Side-chain replacements in a minibinder against a Streptomyces immunity protein

The starting design was a 70-residue minibinder that rested two helices against its target, immunity protein 10 of a Streptomyces polymorphic toxin system. Every complex described here was modeled, and every outcome was a prediction rather than a measurement.

Target: MSAETFLFRFVGGEFAALDVELFRRVVEPYVVAGDPDLGEVLLRAEDGGTAEVDVRGGGADDPAYLTVTHISRGAALDVVVRLAETLGAVVLPVGCPALLFREEQRRHLPSALRETALVVPPTGAAVGEAIARS

Starting binder: PTMDNLTPEERTAVEAVIRMGRTIMDRADKGLGVTPDEAPERFEQVMKHYLPPYLQEVLREAVAEAAARQ

Co-folded model of the target and the binder:
């Protein structure tokens, strides 16, 4: 990945908070550095690939979202995609249309993002291909 | 239109782009894969990619107003 990737949750066209406790449970097997309680983790997947994940927001008027950087292709991207699917997030890789895993997610996007969003299978390979084509 | 006149959905789209832009600028400041010269162009690319022109204009005006206050 050459760019930052954002995981946002939308309900009714507006931000909704990601479940930070669920985030911690999903990433726990992969954490090799950082502090999940502070929302800053380095993940390592089975093939040795990595991803840096930060929890942002979570304050009173700032619904939690994730930023993911330095994502290795392969198993690390699979972990990030599974995380996004589990959290009900859409994937916004900078420079790529919003990526959805199910068509019914489209109506929850804010209208500006809705028409261009792409539905892809919830796999690292499919997400990686969508990014490469952008 | 101005930031004050946006619908909740329009505000959400603009805010998503602001969050992306803030992250790009933070990385440029820290020397993490984005140079200071590249950061404005990358932010412009994000605006054009995710926002229709009328929301791009709203965001540009808001950024200009914030800069003028500093």
């Amino acid at each position: 990945m050459s760019a930052e990737t954002f995981l946002f949750r939308f309900v009714g066209g507006e931000f909704a908070a990601l479940d930070v406790e669920l985030f911690r449970r999903v990433v726990e097997p992969y954490v090799v550095a950082g502090d999940p309680d502070l929302g800053e983790v380095l993940l390592r997947a089975e093939d040795g690939g990595t991803a840096e994940v930060d929890v942002r927001g979570g304050g009173a008027d700032d619904p939690a979202y994730l930023t993911v950087t330095h994502i290795s292709r392969g198993a690390a991207l699979d972990v990030v995609v599974r995380l996004a699917e589990t959290l009900g997030a859409v994937v916004l890789p900078v420079g790529c249309p919003a990526l959805l895993f199910r068509e019914e997610q489209r109506r929850h996007l804010p209208s500006a993002l809705r028409e261009t969003a792409l539905v892809v299978p919830p796999t690292g390979a499919a997400v990686g291909e969508a990014i490469a084509r952008s | 239109p101005t930031m004050d006149n946006l619908t909740p959905e329009e505000r959400t789209a603009v805010e998503a782009v602001i969050r992306m832009g803030r992250t790009i600028m933070d990385r440029a400041d820290k020397g993490l894969g984005v140079t200071p010269d590249e950061a404005p162009e990358r932010f412009e690319q994000v605006m054009k990619h995710y926002l229709p022109p009328y929301l791009q204009e709203v965001l540009r005006e808001a950024v200009a107003e914030a800069a003028a206050r500093q």

On binder helix 1, T12, A16, R19, M20 and T23 covered an aromatic patch formed by target F6, F8, F10 and F15. Binder E9, R19 and R27 made salt bridges to target R114, D62 and E4, respectively. From helix 2, binder R42 also paired with target E4, while binder H49 and Y50 hydrogen-bonded to the target backbone around C96.

The first mutant was E15→I, at a helix 1 glutamate lying against target F15. Computed binding held level, so the starting design remained the incumbent. Isoleucine touched the same ring, suggesting that this contact did not need a charge.

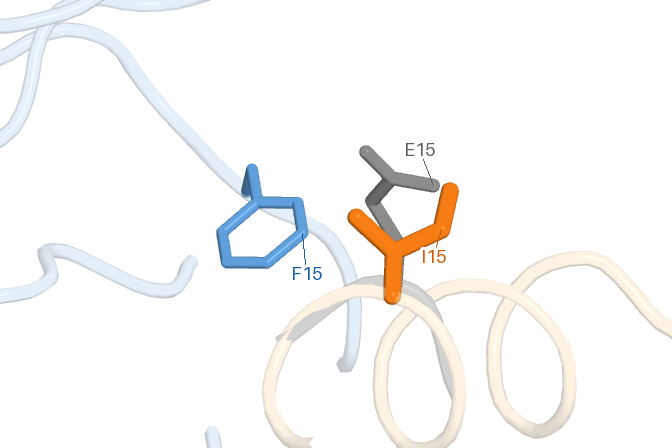
E15→I beside target F15, with the old side chain gray, the new one orange and the target blue. Each close-up shows one of several predicted models, with close polar atoms joined by dashes; some don't hold up in repeat predictions, and the text doesn't count them.

E10→Q/R19→F changed two helix 1 residues: E10 had no steady target contact, while R19 touched target F8, F15 and Y65 and paired with D62. The mutant ranked about the same and was set aside. Phenylalanine kept the aromatic neighbors, and ring packing may have offset the lost salt bridge.

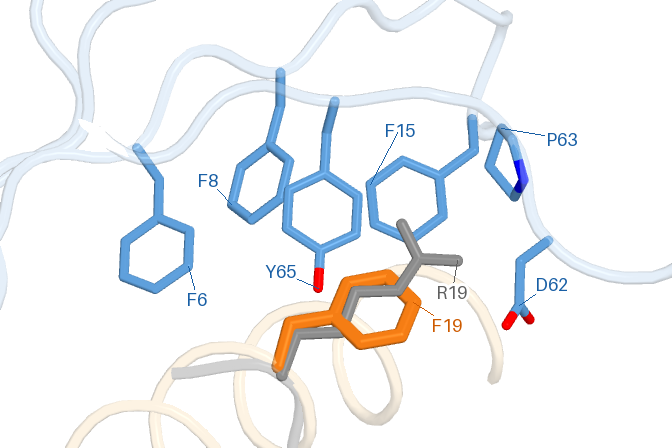
R19→F among target F8, F15, D62 and Y65.

In T12→V/P52→S, the threonine had touched target F10, E14, F15 and P110, and the loop proline had met target A112. Computed binding went down. Valine kept the threonine's partners, but serine made no steady contact. Losing the proline's packing or rigidity could explain this, though neither replacement was tested alone.

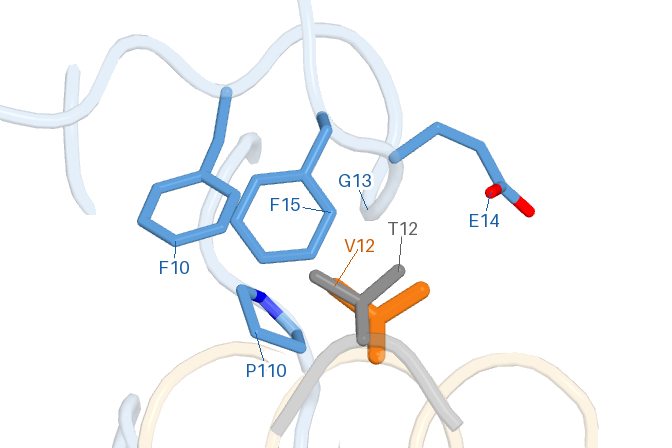
T12→V with target F10, E14, F15 and P110.

V34→I lengthened a binder loop residue that grazed target E4. Predicted affinity was essentially unchanged. Isoleucine also only brushed E4, and the incumbent stayed.

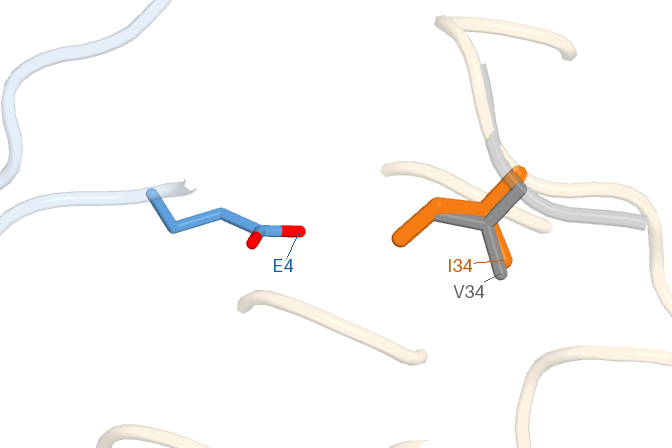
V34→I near target E4.

H49→V replaced the helix 2 histidine that lay on target G95, C96 and P97 and bonded to the C96 backbone. It was predicted to boost binding and became the incumbent. Valine kept the packing without the hydrogen bond, and binder Y50 gained contact with target A98. A smaller side chain may have let its neighbor settle more closely.

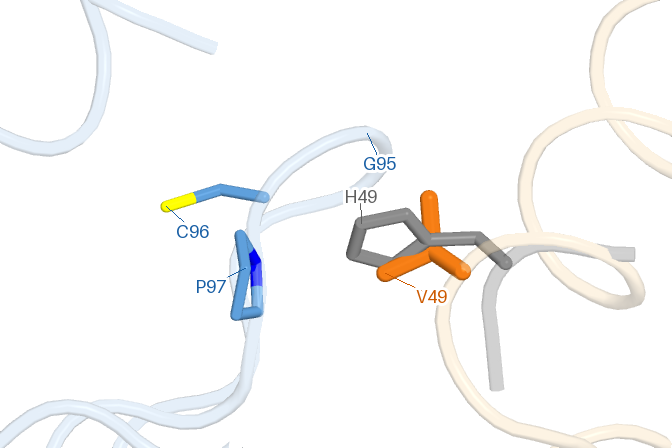
H49→V against target G95, C96 and P97.

G33→D added a side chain at a binder loop position with no steady target contact. Computed binding stayed about the same. Aspartate hydrogen-bonded to target H70, perhaps only repaying the cost of shedding water, and was not retained.

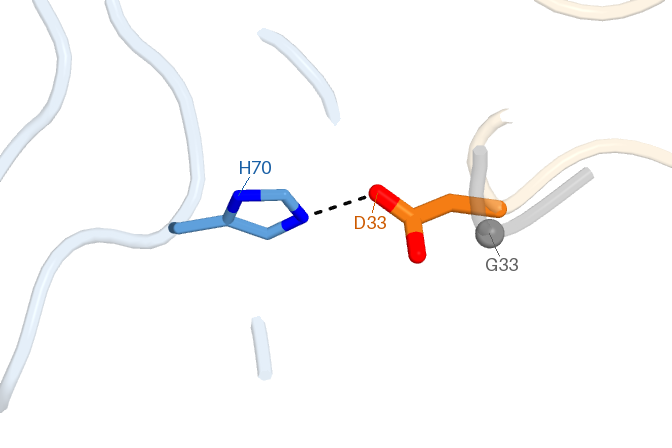
G33→D beside target H70.

T12→Y put a ring where threonine had fitted among target F10, E14, F15 and P110. This mutant ranked worse. Tyrosine reached target G13 but lost F10 and F15, and nearby binder P8 and E9 lost packing too. Despite new polar contacts farther along the helix, the ring seemed too bulky for this site.

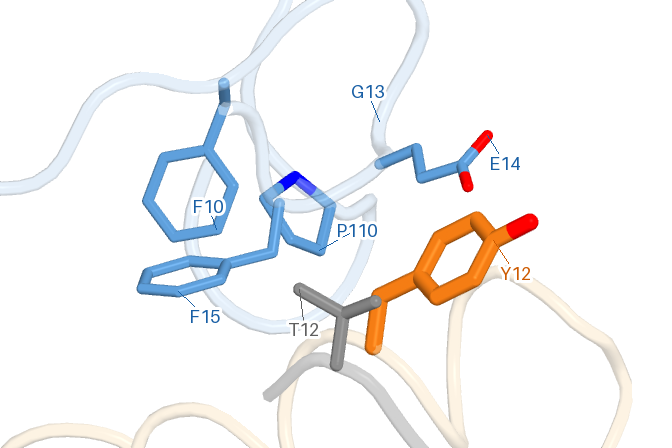
T12→Y with target F10, G13, E14, F15 and P110.

A16→R/R27→W altered an alanine facing target F8 and F15 and an arginine engaging target E4, T69 and H70. Computed binding fell sharply. The binder could not be placed reliably, so no new contacts could be read. Burying a charge among phenylalanines and removing a salt bridge were both plausible causes.

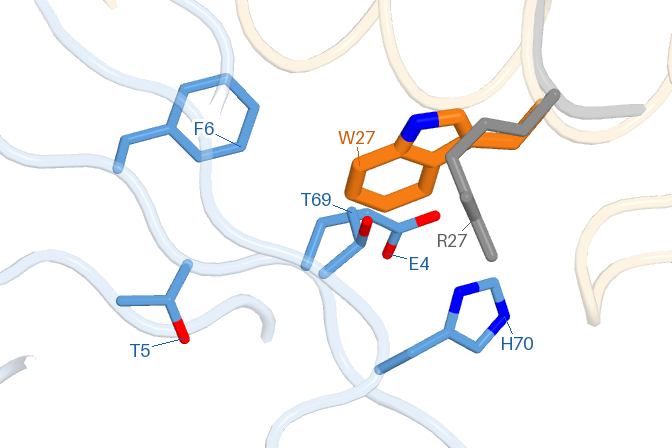
R27→W laid onto the earlier design's pose, near target E4, T69 and H70.

Next came A16→L/V49→E, at the same alanine over target F8 and F15 and the valine on target G95, C96 and P97. The pair was expected to enhance affinity and became the incumbent. Leucine kept the alanine's partners and added target F10, L92 and L113, while glutamate held only C96 and P97. Filling a hydrophobic hollow was the likeliest explanation, although the two effects were not separated.

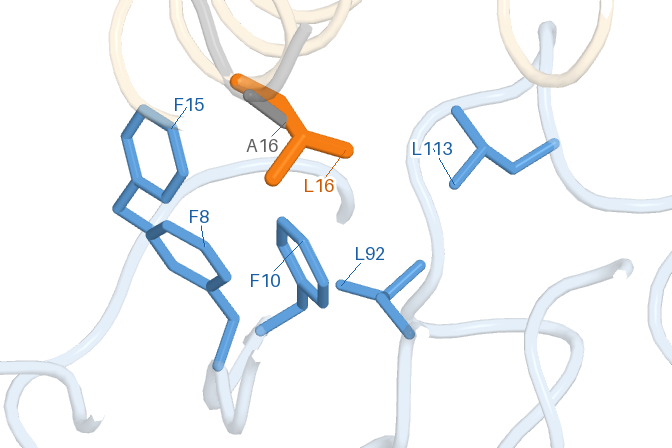
A16→L among target F8, F10, F15, L92 and L113.

A13→N enlarged a helix 1 alanine that now only skimmed target P110, A112 and L113. It ranked level with the incumbent and was not kept. Asparagine hydrogen-bonded to target S111 and A112, but binder E9 lost its bond to the S111 backbone, apparently an even trade.

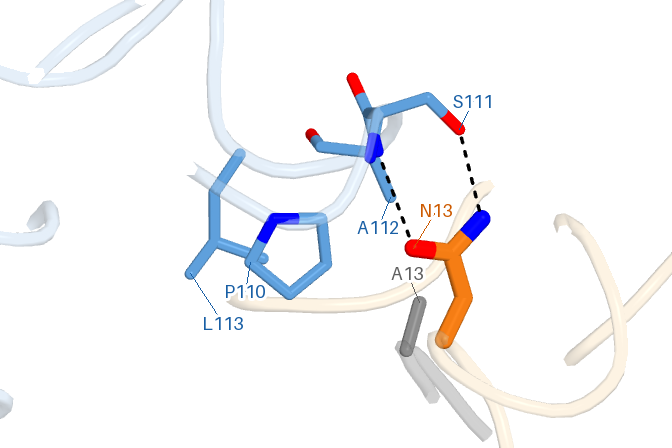
A13→N beside target P110, S111, A112 and L113.

A13→N/K30→R combined that replacement with one at a helix 1 lysine lacking steady target contact. Again predicted binding hardly moved, and the incumbent stood. The same exchange of hydrogen bonds appeared, and the arginine found no lasting partner.

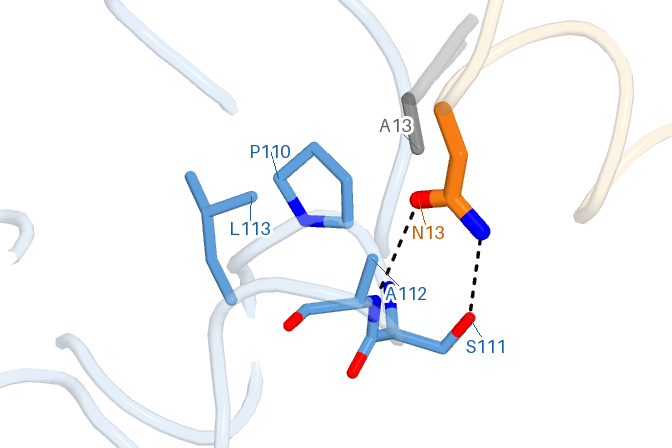
A13→N in the double mutant, with target S111 and A112.

T12→V/Y50→F changed the threonine beside target F10 and F15 and the tyrosine that touched target L92, P97, A98 and L113 while bonding to the P93 and C96 backbone. Together they were predicted to diminish binding. Valine preserved its site's contacts, whereas phenylalanine kept only L92 and A98. The hydroxyl probably anchored the ring, but T12→V had appeared in another losing pair and could share the blame.

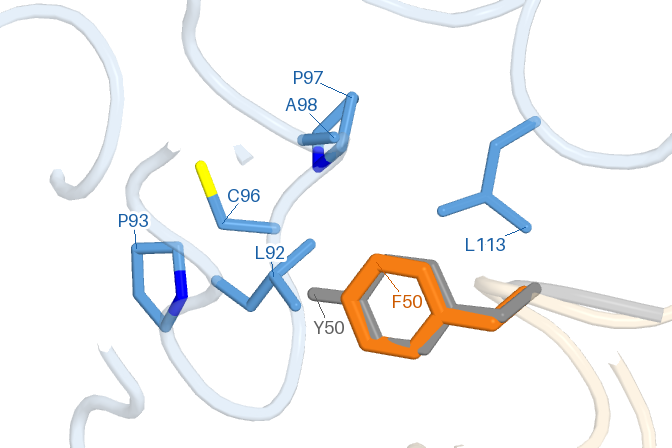
Y50→F with target L92, P93, C96, P97, A98 and L113.

A28→L/V46→F enlarged a helix 1 alanine with no steady target contact and a helix 2 valine resting on target V94. The mutant ranked far worse. Neither new residue held contact with the target, and binder R42 also lost target V94. The added bulk may have disturbed the binder's own helix packing; the contacts alone did not explain so large a drop.

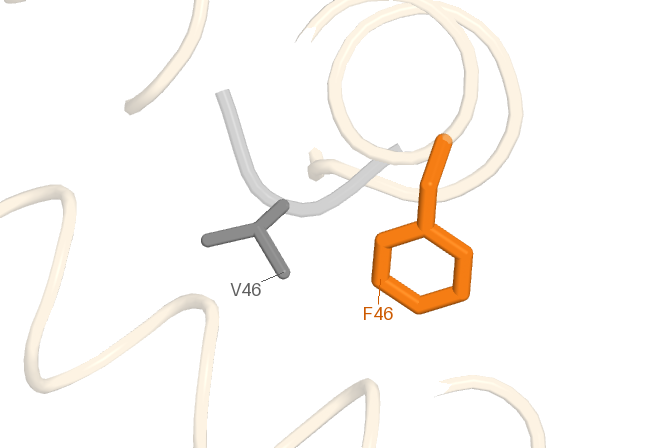
V46→F, with the old binder laid onto the new pose.

In E9→V/R19→E, the glutamate had engaged target G13, S111 and R114, and the arginine target F8, F15, D62 and Y65. Computed binding declined. Valine lay against target G13, P110 and S111, and the new glutamate kept only target Y65. Both salt bridges were gone, and an acid near target D62 was probably repelled.

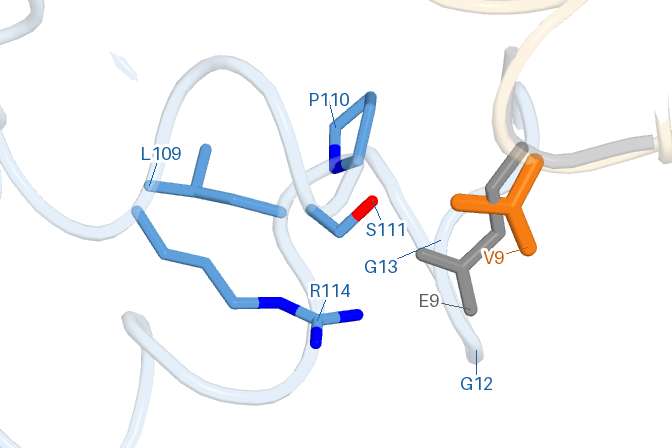
E9→V with target G13, P110, S111 and R114.

R27→A/V34→L replaced the arginine on target E4 and T69 and the loop valine grazing E4. The combination was expected to reduce affinity. Neither new side chain made steady contact. Since position 34 had tolerated isoleucine, the missing salt bridge was the stronger suspect.

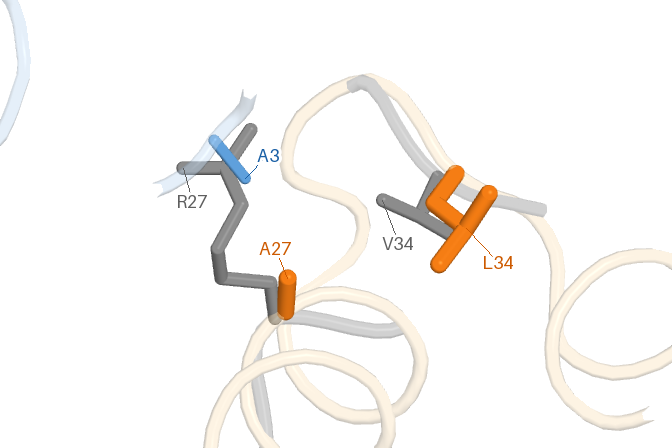
R27→A/V34→L near target A3, with the old binder laid onto the new pose.

E49→Y exchanged the glutamate lying on target C96 and P97. Computed binding went down. Tyrosine added target G95, while binder P8 lost target E14, which offered no clear explanation. Together with the earlier histidine, this hinted that rings suited the position poorly.

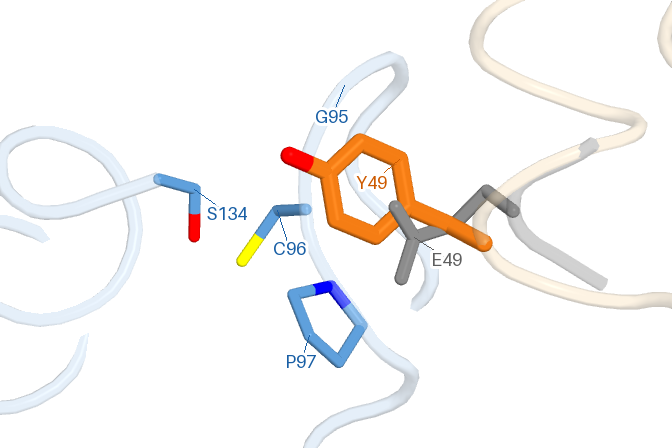
E49→Y against target G95, C96 and P97.

T12→I/R19→L replaced the threonine among target F10, E14, F15 and P110 and the arginine spanning the aromatic patch and target D62. Predicted binding was about equal, and the incumbent was retained. Isoleucine kept only F15 and P110. Leucine touched target F8, F15, P63 and Y65, so hydrophobic packing may again have stood in for the salt bridge.

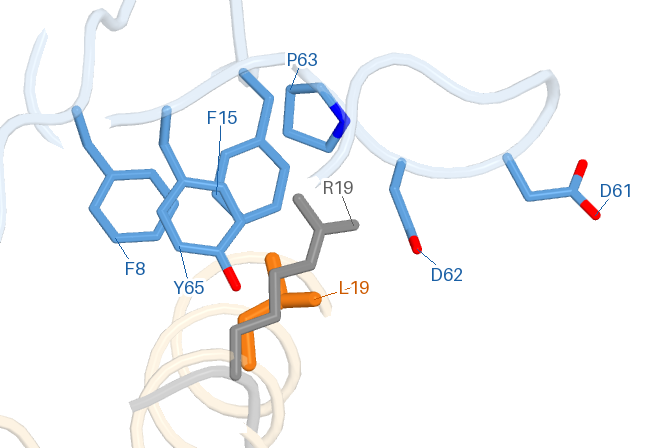
R19→L with target F8, F15, D62, P63 and Y65.

The best design carried A16→L/H49→E, the latter reached by way of valine, and ranked far better than the start in predicted binding.

Final binder: PTMDNLTPEERTAVELVIRMGRTIMDRADKGLGVTPDEAPERFEQVMKEYLPPYLQEVLREAVAEAAARQ

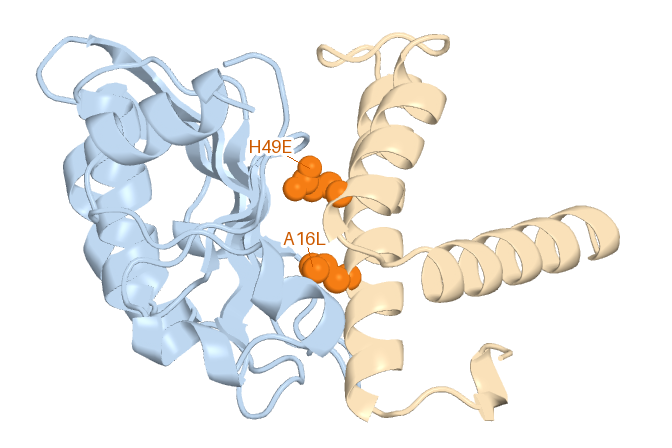
The final complex, with the target pale blue, the binder pale orange and the changed side chains as orange spheres.

Overall, the predictions favored a binder that covered the target's phenylalanine patch with leucine at 16, a compact residue such as threonine at 12, and arginine or a hydrophobic side chain at 19, alongside the unvaried M20 and T23. On helix 2, they favored tyrosine at 50 to bond with the target backbone, valine at 46, and valine or glutamate at 49. Around this core, binder E9 and R27 supplied charges complementary to target R114 and E4, while extra peripheral hydrogen bonds brought no clear gain. The features to avoid were large rings at 12 or 49 and, judging from paired replacements only, a charge at 16, an acid at 19, added bulk at 28 and 46, and loss of the binder's P52, Y50 hydroxyl, or E9 and R27 salt bridges.